A binder for this site on a DUF2218 domain-containing protein from Actinomycetaceae faces a mixed chemical problem. The largely helical surface sets nonpolar side chains among histidines, arginines, a lysine and several acidic residues. Covering it means excluding water from the nonpolar groups while leaving their charged and polar neighbours either solvated or suitably paired.

The target sequence is: MSEVMISVANVPTERARRYGHQLASHMGRKIDAQWDEDSARGMLIFTREGMPGGECAITCTDQHLRLELKTSPEAVEHLEFVVGIHLARFGYRDGLEVAWMRKNPIDGVETPGTTQGPLTAEDIERHRRSK

The starting design, a minibinder of 68 residues, is: PPPRTFQEQMDALFAKYRRRAAELRRQIGAGPSPELYRALYEAREEHKRLGMDLVQDWDDEDARRRRQ

Predicted complex (target, then binder):
């Protein structure tokens, strides 16, 4: 019945634990989010009315922050953007680039997803004009 | 009139970009030119900017609700 699209981003960074915690904490103000500091793992669950549903697992290594998004094919572009742009904003000074790779679990076909970042200081300053 | 949800606003934004990009790619296929490639680049940058604005508005709306 329901179709699931999987999209993965492996974000190169030496600050994966910091950014993973920051992402989960920020998103937890709007959606259901969990973060376990001991294992450096998190989960975002998009349950808020007016948003597409889905979940995004956060895991960390010394060299990467891994995001694994599971959602419908209709929602994957939206949720990639939401998760990715927040992370790109948080890490603009580190030049974070969130590039997604989608996998259709039914036929195993992999396709490039969207990319967020790197953001420039000019991109960030444009948003600060809105008070 | 009831305001559109965040999902509806994002759907409309993505649909607008898909239509514009598809038209530009069709024109490029019929006759590439520097002006057409620049138009496609500009459409992508506008889409990025508007998407960032929508997400920021979504963040700001939620923060205001919690302060009330």
């Amino acid at each position: 019945m329901s179709e699931v699209m999987i999209s993965v981003a492996n974000v190169p960074t030496e600050r994966a634990r910091r950014y993973g915690h920051q992402l989960a904490s920020h998103m937890g103000r709007k959606i259901d989010a969990q973060w376990d500091e001991d294992s450096a793992r998190g989960m975002l669950i998009f349950t808020r009315e007016g948003m597409p549903g889905g979940e995004c697992a956060i895991t960390c290594t010394d060299q990467h922050l891994r995001l694994e998004l599971k959602t419908s094919p209709e929602a994957v572009e939206h949720l990639e953007f939401v998760v990715g742009i927040h992370l790109a904003r948080f890490g603009y000074r580190d030049g974070l680039e969130v590039a997604w790779m989608r996998k259709n679990p039914i036929d195993g076909v992999e396709t490039p997803g969207t990319t967020q970042g790197p953001l420039t200081a000019e991109d960030i300053e444009r948003h600060r004009r809105s008070k | 009139p009831p305001p559109r949800t965040f999902q509806e606003q994002m759907d409309a934004l993505f649909a607008k970009y898909r239509r514009r990009a598809a038209e530009l790619r069709r024109q490029i296929g019929a006759g590439p030119s520097p002006e057409l490639y620049r138009a496609l680049y500009e459409a992508r940058e506008e889409h990025k900017r508007l998407g960032m604005d929508l997400v920021q508005d979504w963040d700001d709306e939620d923060a205001r609700r919690r302060r009330q």

All structures and effects on binding described here are computed rather than measured. In the starting complex, the binder's first helix lays F6, M10 and F14 against the target around M51, H78, F81 and V82. Its second helix packs through M52, V55 and W58, and pairs D59 and D62 with basic target residues. Each variant is made from the parent sequence, meaning the best design up to that point.

Relative to the parent sequence, F14→K makes the predicted interaction with the target much weaker. The phenylalanine in the first helix rests against target residues E77, H78 and F81, whereas the lysine variant cannot be placed with confidence. Lysine might in principle pair with E77, but a flexible, charged chain is probably a poor substitute for a broad aromatic face.

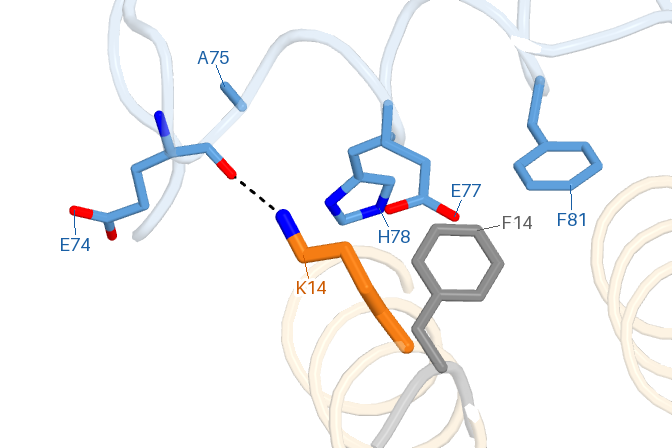
F14→K is shown near target residues E77, H78 and F81, with the old side chain in gray, the new one in orange and the target's residues in blue. These views use one predicted model apiece and draw its polar contacts as dashes; the text counts only contacts that most of the models share.

The binder is changed by F6→Y, and what follows is a predicted impairment of binding. Near the start of the first helix, F6 lies against the target's M51 and V82. Tyrosine adds only a hydroxyl, yet no reliable bound arrangement emerges, perhaps because these nonpolar neighbours offer the new group little compensation for losing water.

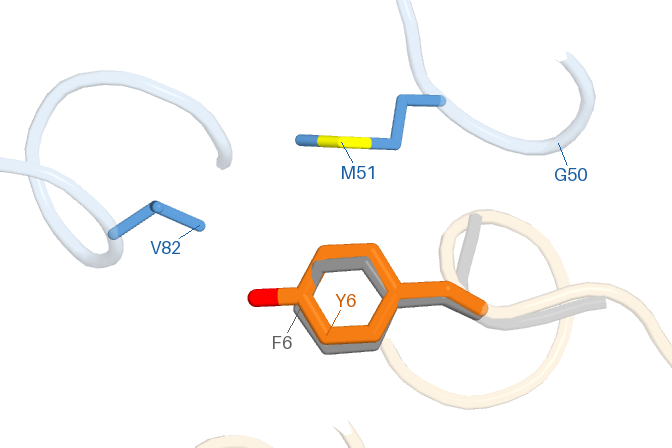
F6→Y is laid onto the parent's pose beside target residues G50, M51 and V82.

V55→L appears detrimental to predicted binding. The valine, in the second helix, meets the target's F81 and I85, and with leucine the binder's position becomes uncertain. Both side chains are nonpolar, so the difficulty is more likely one of fit: leucine reaches farther and branches at a different carbon.

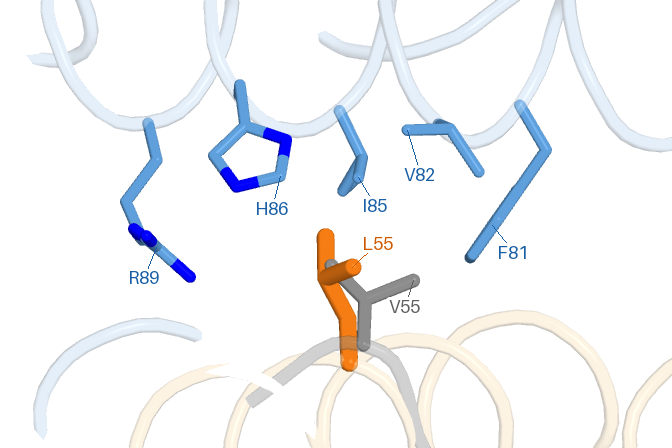
V55→L is shown with target residues F81, V82, I85 and H86.

Compared with the parent sequence, D62→Q weakens the modelled interaction. Late in the second helix, D62 touches the target's K30 and forms a salt bridge with its R48. Glutamine remains polar but is longer and uncharged, and the variant has no dependable placement. Negative charge near this basic patch may help to hold the starting arrangement.

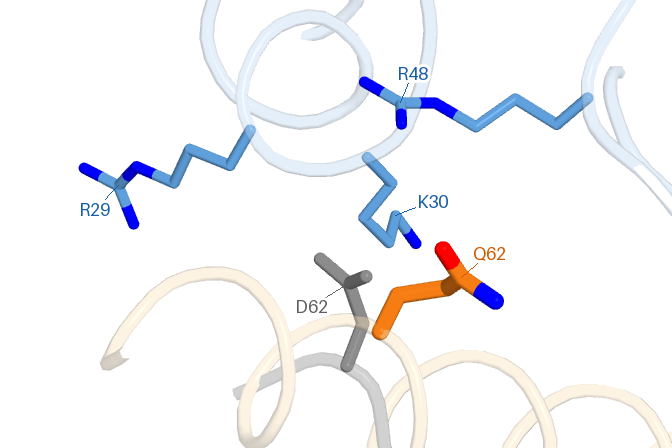
D62→Q is shown with target residues R29, K30 and R48.

Changing the binder by D53→A has essentially no net effect on computed binding. This second-helix aspartate only grazes the target's H127, and alanine makes no persistent contact, so there seems to be little to lose here in this pose. The change is not kept.

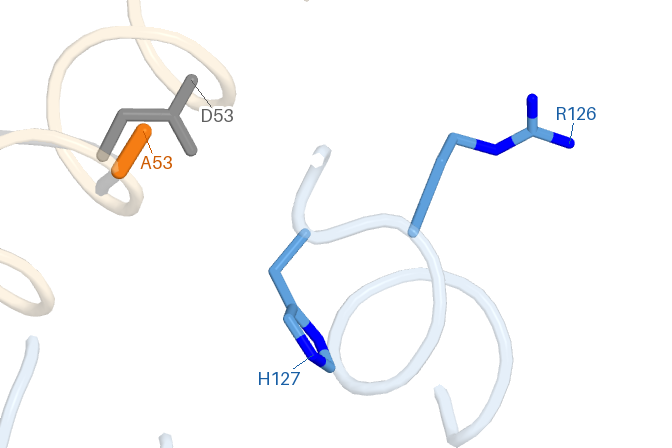
D53→A is shown with target residues R126 and H127.

F6→K appears highly detrimental to predicted binding. The ring that lies on the target's M51 and V82 is removed, and no well-defined complex results. Together with the milder loss for tyrosine, this suggests that binder position 6 needs a nonpolar side chain and tolerates charge even less than a hydroxyl. The starting design remains the parent sequence.

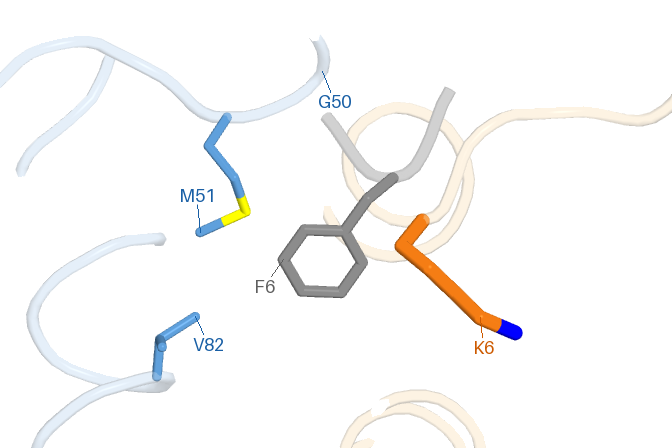
F6→K is shown with target residues G50, M51 and V82.

Relative to the parent sequence, W58→F makes the predicted interaction much stronger. The tryptophan in the second helix touches target residues M27, K30, M51, V82 and H86, of which phenylalanine retains only K30. The binder also shifts. Its F6 leaves the target's M51 and gains K30 and H86, while its Q7 gives up M51 and a backbone hydrogen bond with the target's G50 to settle against I31. A plausible reading is that the smaller ring lets the helices seat differently, with F6 taking over part of the surface that tryptophan occupied. A residue with many contacts can thus still be worth replacing. The change is carried forward.

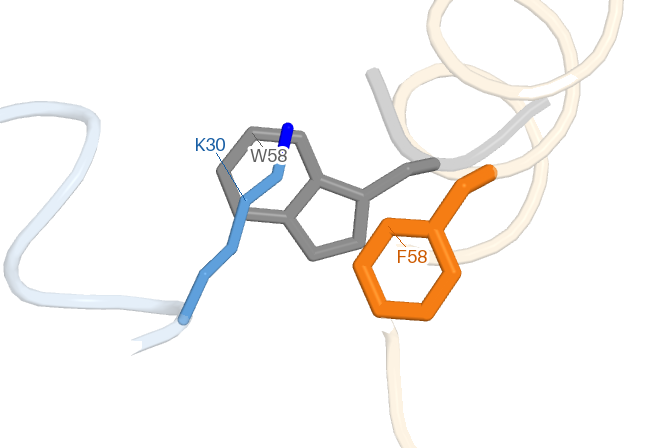
W58→F is shown beside target residue K30, with the old binder laid onto the new pose.

The binder is changed by F14→W, and the expected consequence is enhanced binding. In the shifted pose, F14 rests on the target's E77 and H78, and tryptophan keeps the same partners. The contacts alone therefore do not explain the gain, although the larger ring may cover these residues more fully. This variant becomes the parent sequence.

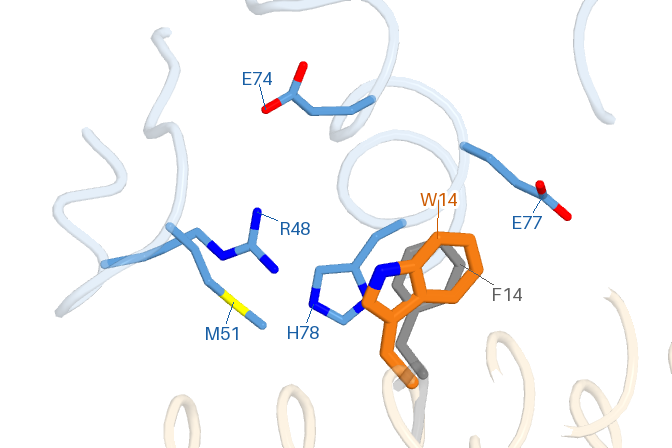
F14→W is shown with target residues including E74, E77 and H78.

Q7→N appears strongly detrimental to modelled binding. Glutamine in the first helix lies against the target's I31, whereas asparagine only brushes K30 and I31. The amide is preserved and a single methylene is lost, which points to reach as the important property, though the penalty is large for so modest a difference in contacts.

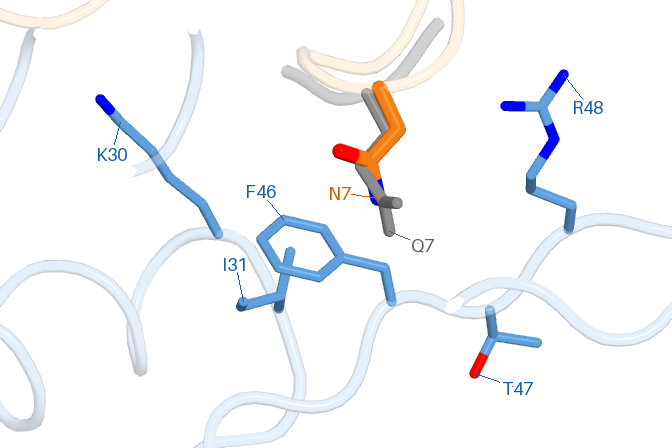
Q7→N is shown with target residues K30, I31, F46 and T47.

Against the parent sequence, W14→H makes the computed interaction much weaker. Tryptophan's contact with the target's E77 and H78 gives way to a complex with no trustworthy geometry. Histidine is aromatic, but small and polar. The results for lysine, histidine, phenylalanine and tryptophan are all consistent with a preference for a large, mostly nonpolar ring at binder position 14.

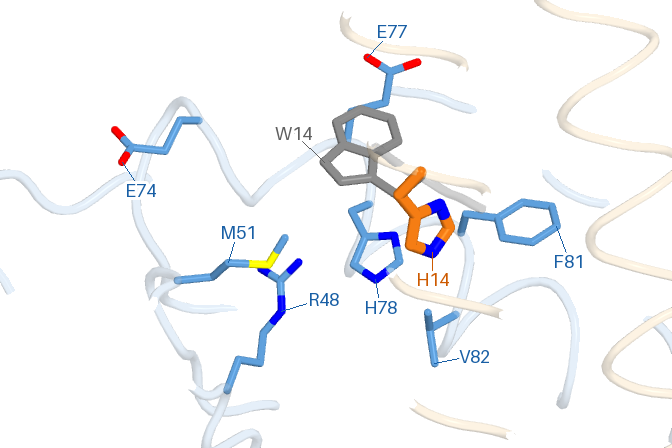
W14→H is laid onto the parent's pose near target residues E77, H78 and F81.

When the binder is changed by Q56→D, predicted binding is impaired. From the second helix, glutamine lies along the target's R89 and hydrogen bonds both to it and to the backbone of I124. Aspartate forms a salt bridge with R89 and touches the target's H127, but loses the backbone bond. Elsewhere, binder Q7 gains a hydrogen bond to the backbone of target T47, binder D57 loses its packing against H127, and binder R49 approaches the like-charged target R126. The new ion pair apparently fails to repay the loss of a longer side chain that can both donate and accept hydrogen bonds.

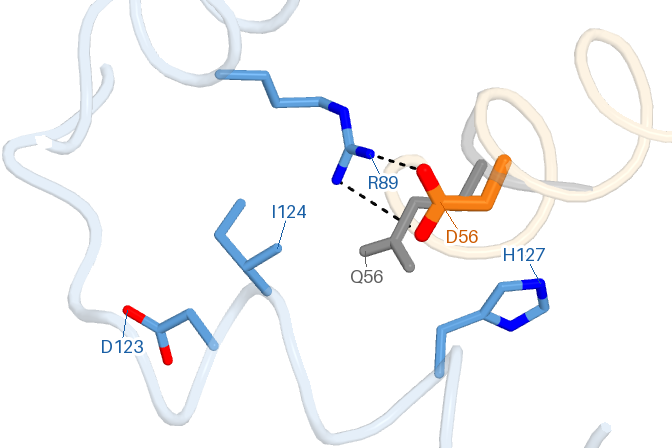
Q56→D is shown with target residues R89, I124 and H127.

Y17→V appears very damaging to predicted binding. The tyrosine makes only glancing contact with the target's E77, yet the valine variant cannot be positioned reliably. Target contacts do not account for this. Tyrosine may support the binder's own fold, or the β-branched valine may destabilize the first helix.

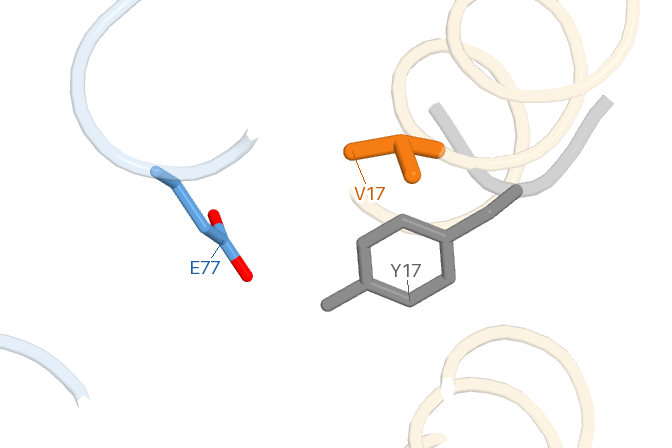
Y17→V is laid onto the parent's pose beside target residue E77.

Relative to the parent sequence, D11→P makes the modelled interaction far weaker. The aspartate forms a salt bridge with the target's R48, lies against M51 and hydrogen bonds to H78. With proline, no convincing bound pose is found. Besides removing the carboxylate, proline lacks a backbone amide hydrogen and probably distorts the first helix.

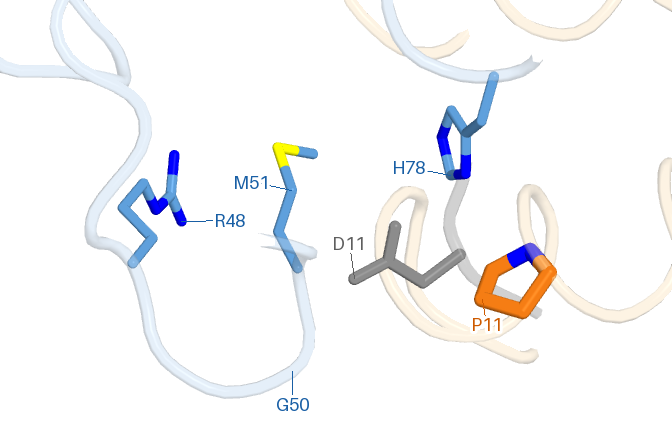
D11→P is shown with target residues R48, M51 and H78.

The binder is changed by D11→G, with impaired binding as the computed result. Glycine only skims the target's G50 and M51 and cannot reproduce the bonds to R48 and H78. Binder Q7 gains a hydrogen bond to the backbone of target T47, but binder D57 loses its hydrogen bond and packing with target H127. Both the missing side chain and glycine's flexibility could contribute.

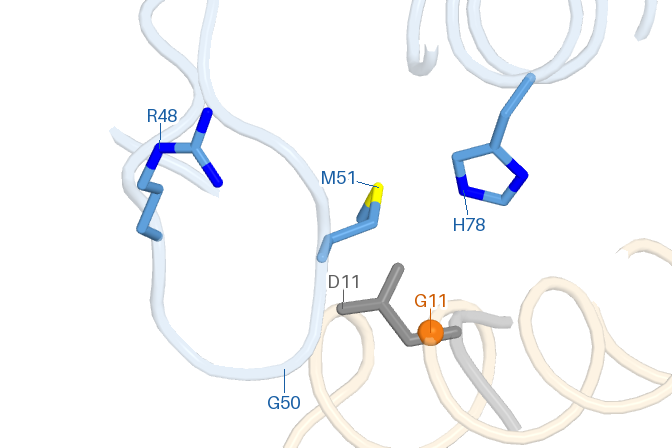
D11→G is shown with target residues R48, G50, M51 and H78.

D11→S appears detrimental to predicted binding. Serine makes only marginal contact with the target's M51 and H78, and binder D57 again loses its packing against target H127. A small polar group thus seems insufficient. The common loss in the proline, glycine and serine variants is the carboxylate linking target R48 and H78, and backbone strain plausibly explains proline's greater penalty.

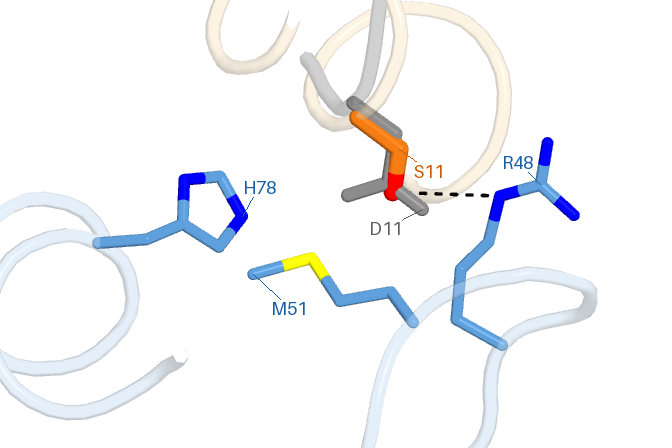
D11→S is shown with target residues R48, M51 and H78.

Compared with the parent sequence, F58→Y makes the predicted interaction neither appreciably stronger nor weaker. Either ring rests on the target's K30. Binder M52 gains contact with target I124 and H127, while binder D57 loses its hold on H127. The hydroxyl seems to be tolerated on a single ring at this position, but phenylalanine is retained.

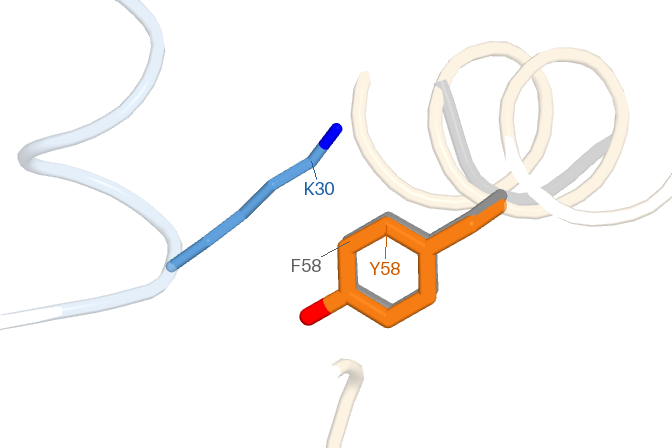
F58→Y is shown with target residue K30.

Changing the binder by M52→L brings a predicted enhancement of binding. In the second helix, leucine preserves methionine's contacts with target residues I85, L119 and D123 and adds R89. Binder D53 also gains a salt bridge with target R126, and binder D59 comes to rest against target H26. The branched, less flexible side chain may fit this partly nonpolar patch more closely and so settle the helix along its length. The change is carried forward.

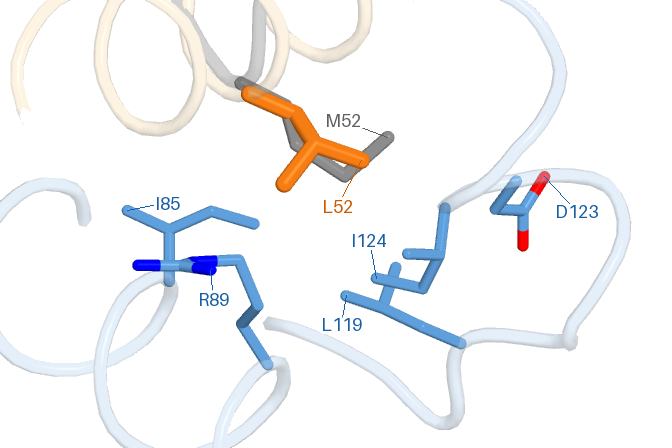
M52→L is shown with target residues I85, R89, L119 and D123.

M10→A appears largely inconsequential for modelled binding. Methionine in the first helix lies against the target's F81, whereas alanine scarcely reaches H78. Either the lost contact contributes little or alanine's preference for helices offsets it. The parent sequence keeps methionine.

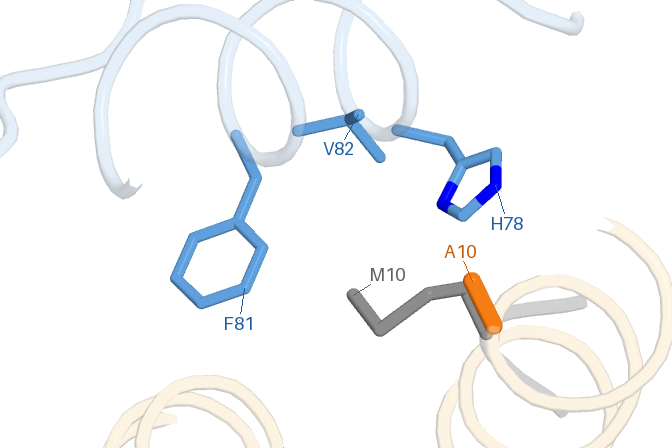
M10→A is shown with target residues H78, F81 and V82.

The best design overall carries F14→W/M52→L/W58→F. It has a confidently modelled interface and is predicted to bind far better than the starting design.

Its sequence is: PPPRTFQEQMDALWAKYRRRAAELRRQIGAGPSPELYRALYEAREEHKRLGLDLVQDFDDEDARRRRQ

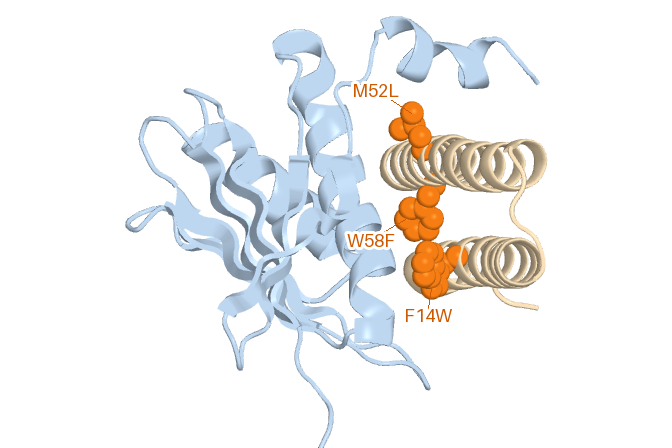
The whole final complex is shown with the target in pale blue, the binder in pale orange and the side chains that differ from the start as orange spheres.

For this target, the predictions favor two helices that combine well-fitted nonpolar side chains with specific polar partners. On the binder's first helix, they favor a nonpolar ring at position 6, which in the final complex meets target K30, V82 and H86, and a large aromatic at position 14 against target E77 and H78. Between these, position 7 appears to need glutamine's reach toward target I31, and position 11 a carboxylate for target R48 and H78. Binder Y17 is worth preserving despite its slight contact.

On the second helix, the predictions favor leucine at position 52 against target I85 and L119, glutamine at 56 for the backbone of target I124, and phenylalanine or tyrosine over tryptophan at 58 beside target K30. Valine is preferred to leucine at 55, and aspartate to glutamine at 62, although these comparisons, like those at position 6, come from the starting pose. Binder D53, D59 and D62 meet the target's basic rim at R126, K30, R89 and R29, but no variant isolates the value of those final salt bridges. Position 10 tolerates alanine. The predictions argue against polar or charged replacements at positions 6 and 14, shorter side chains at 7 and 56, and loss of the aspartate at 11, above all to proline.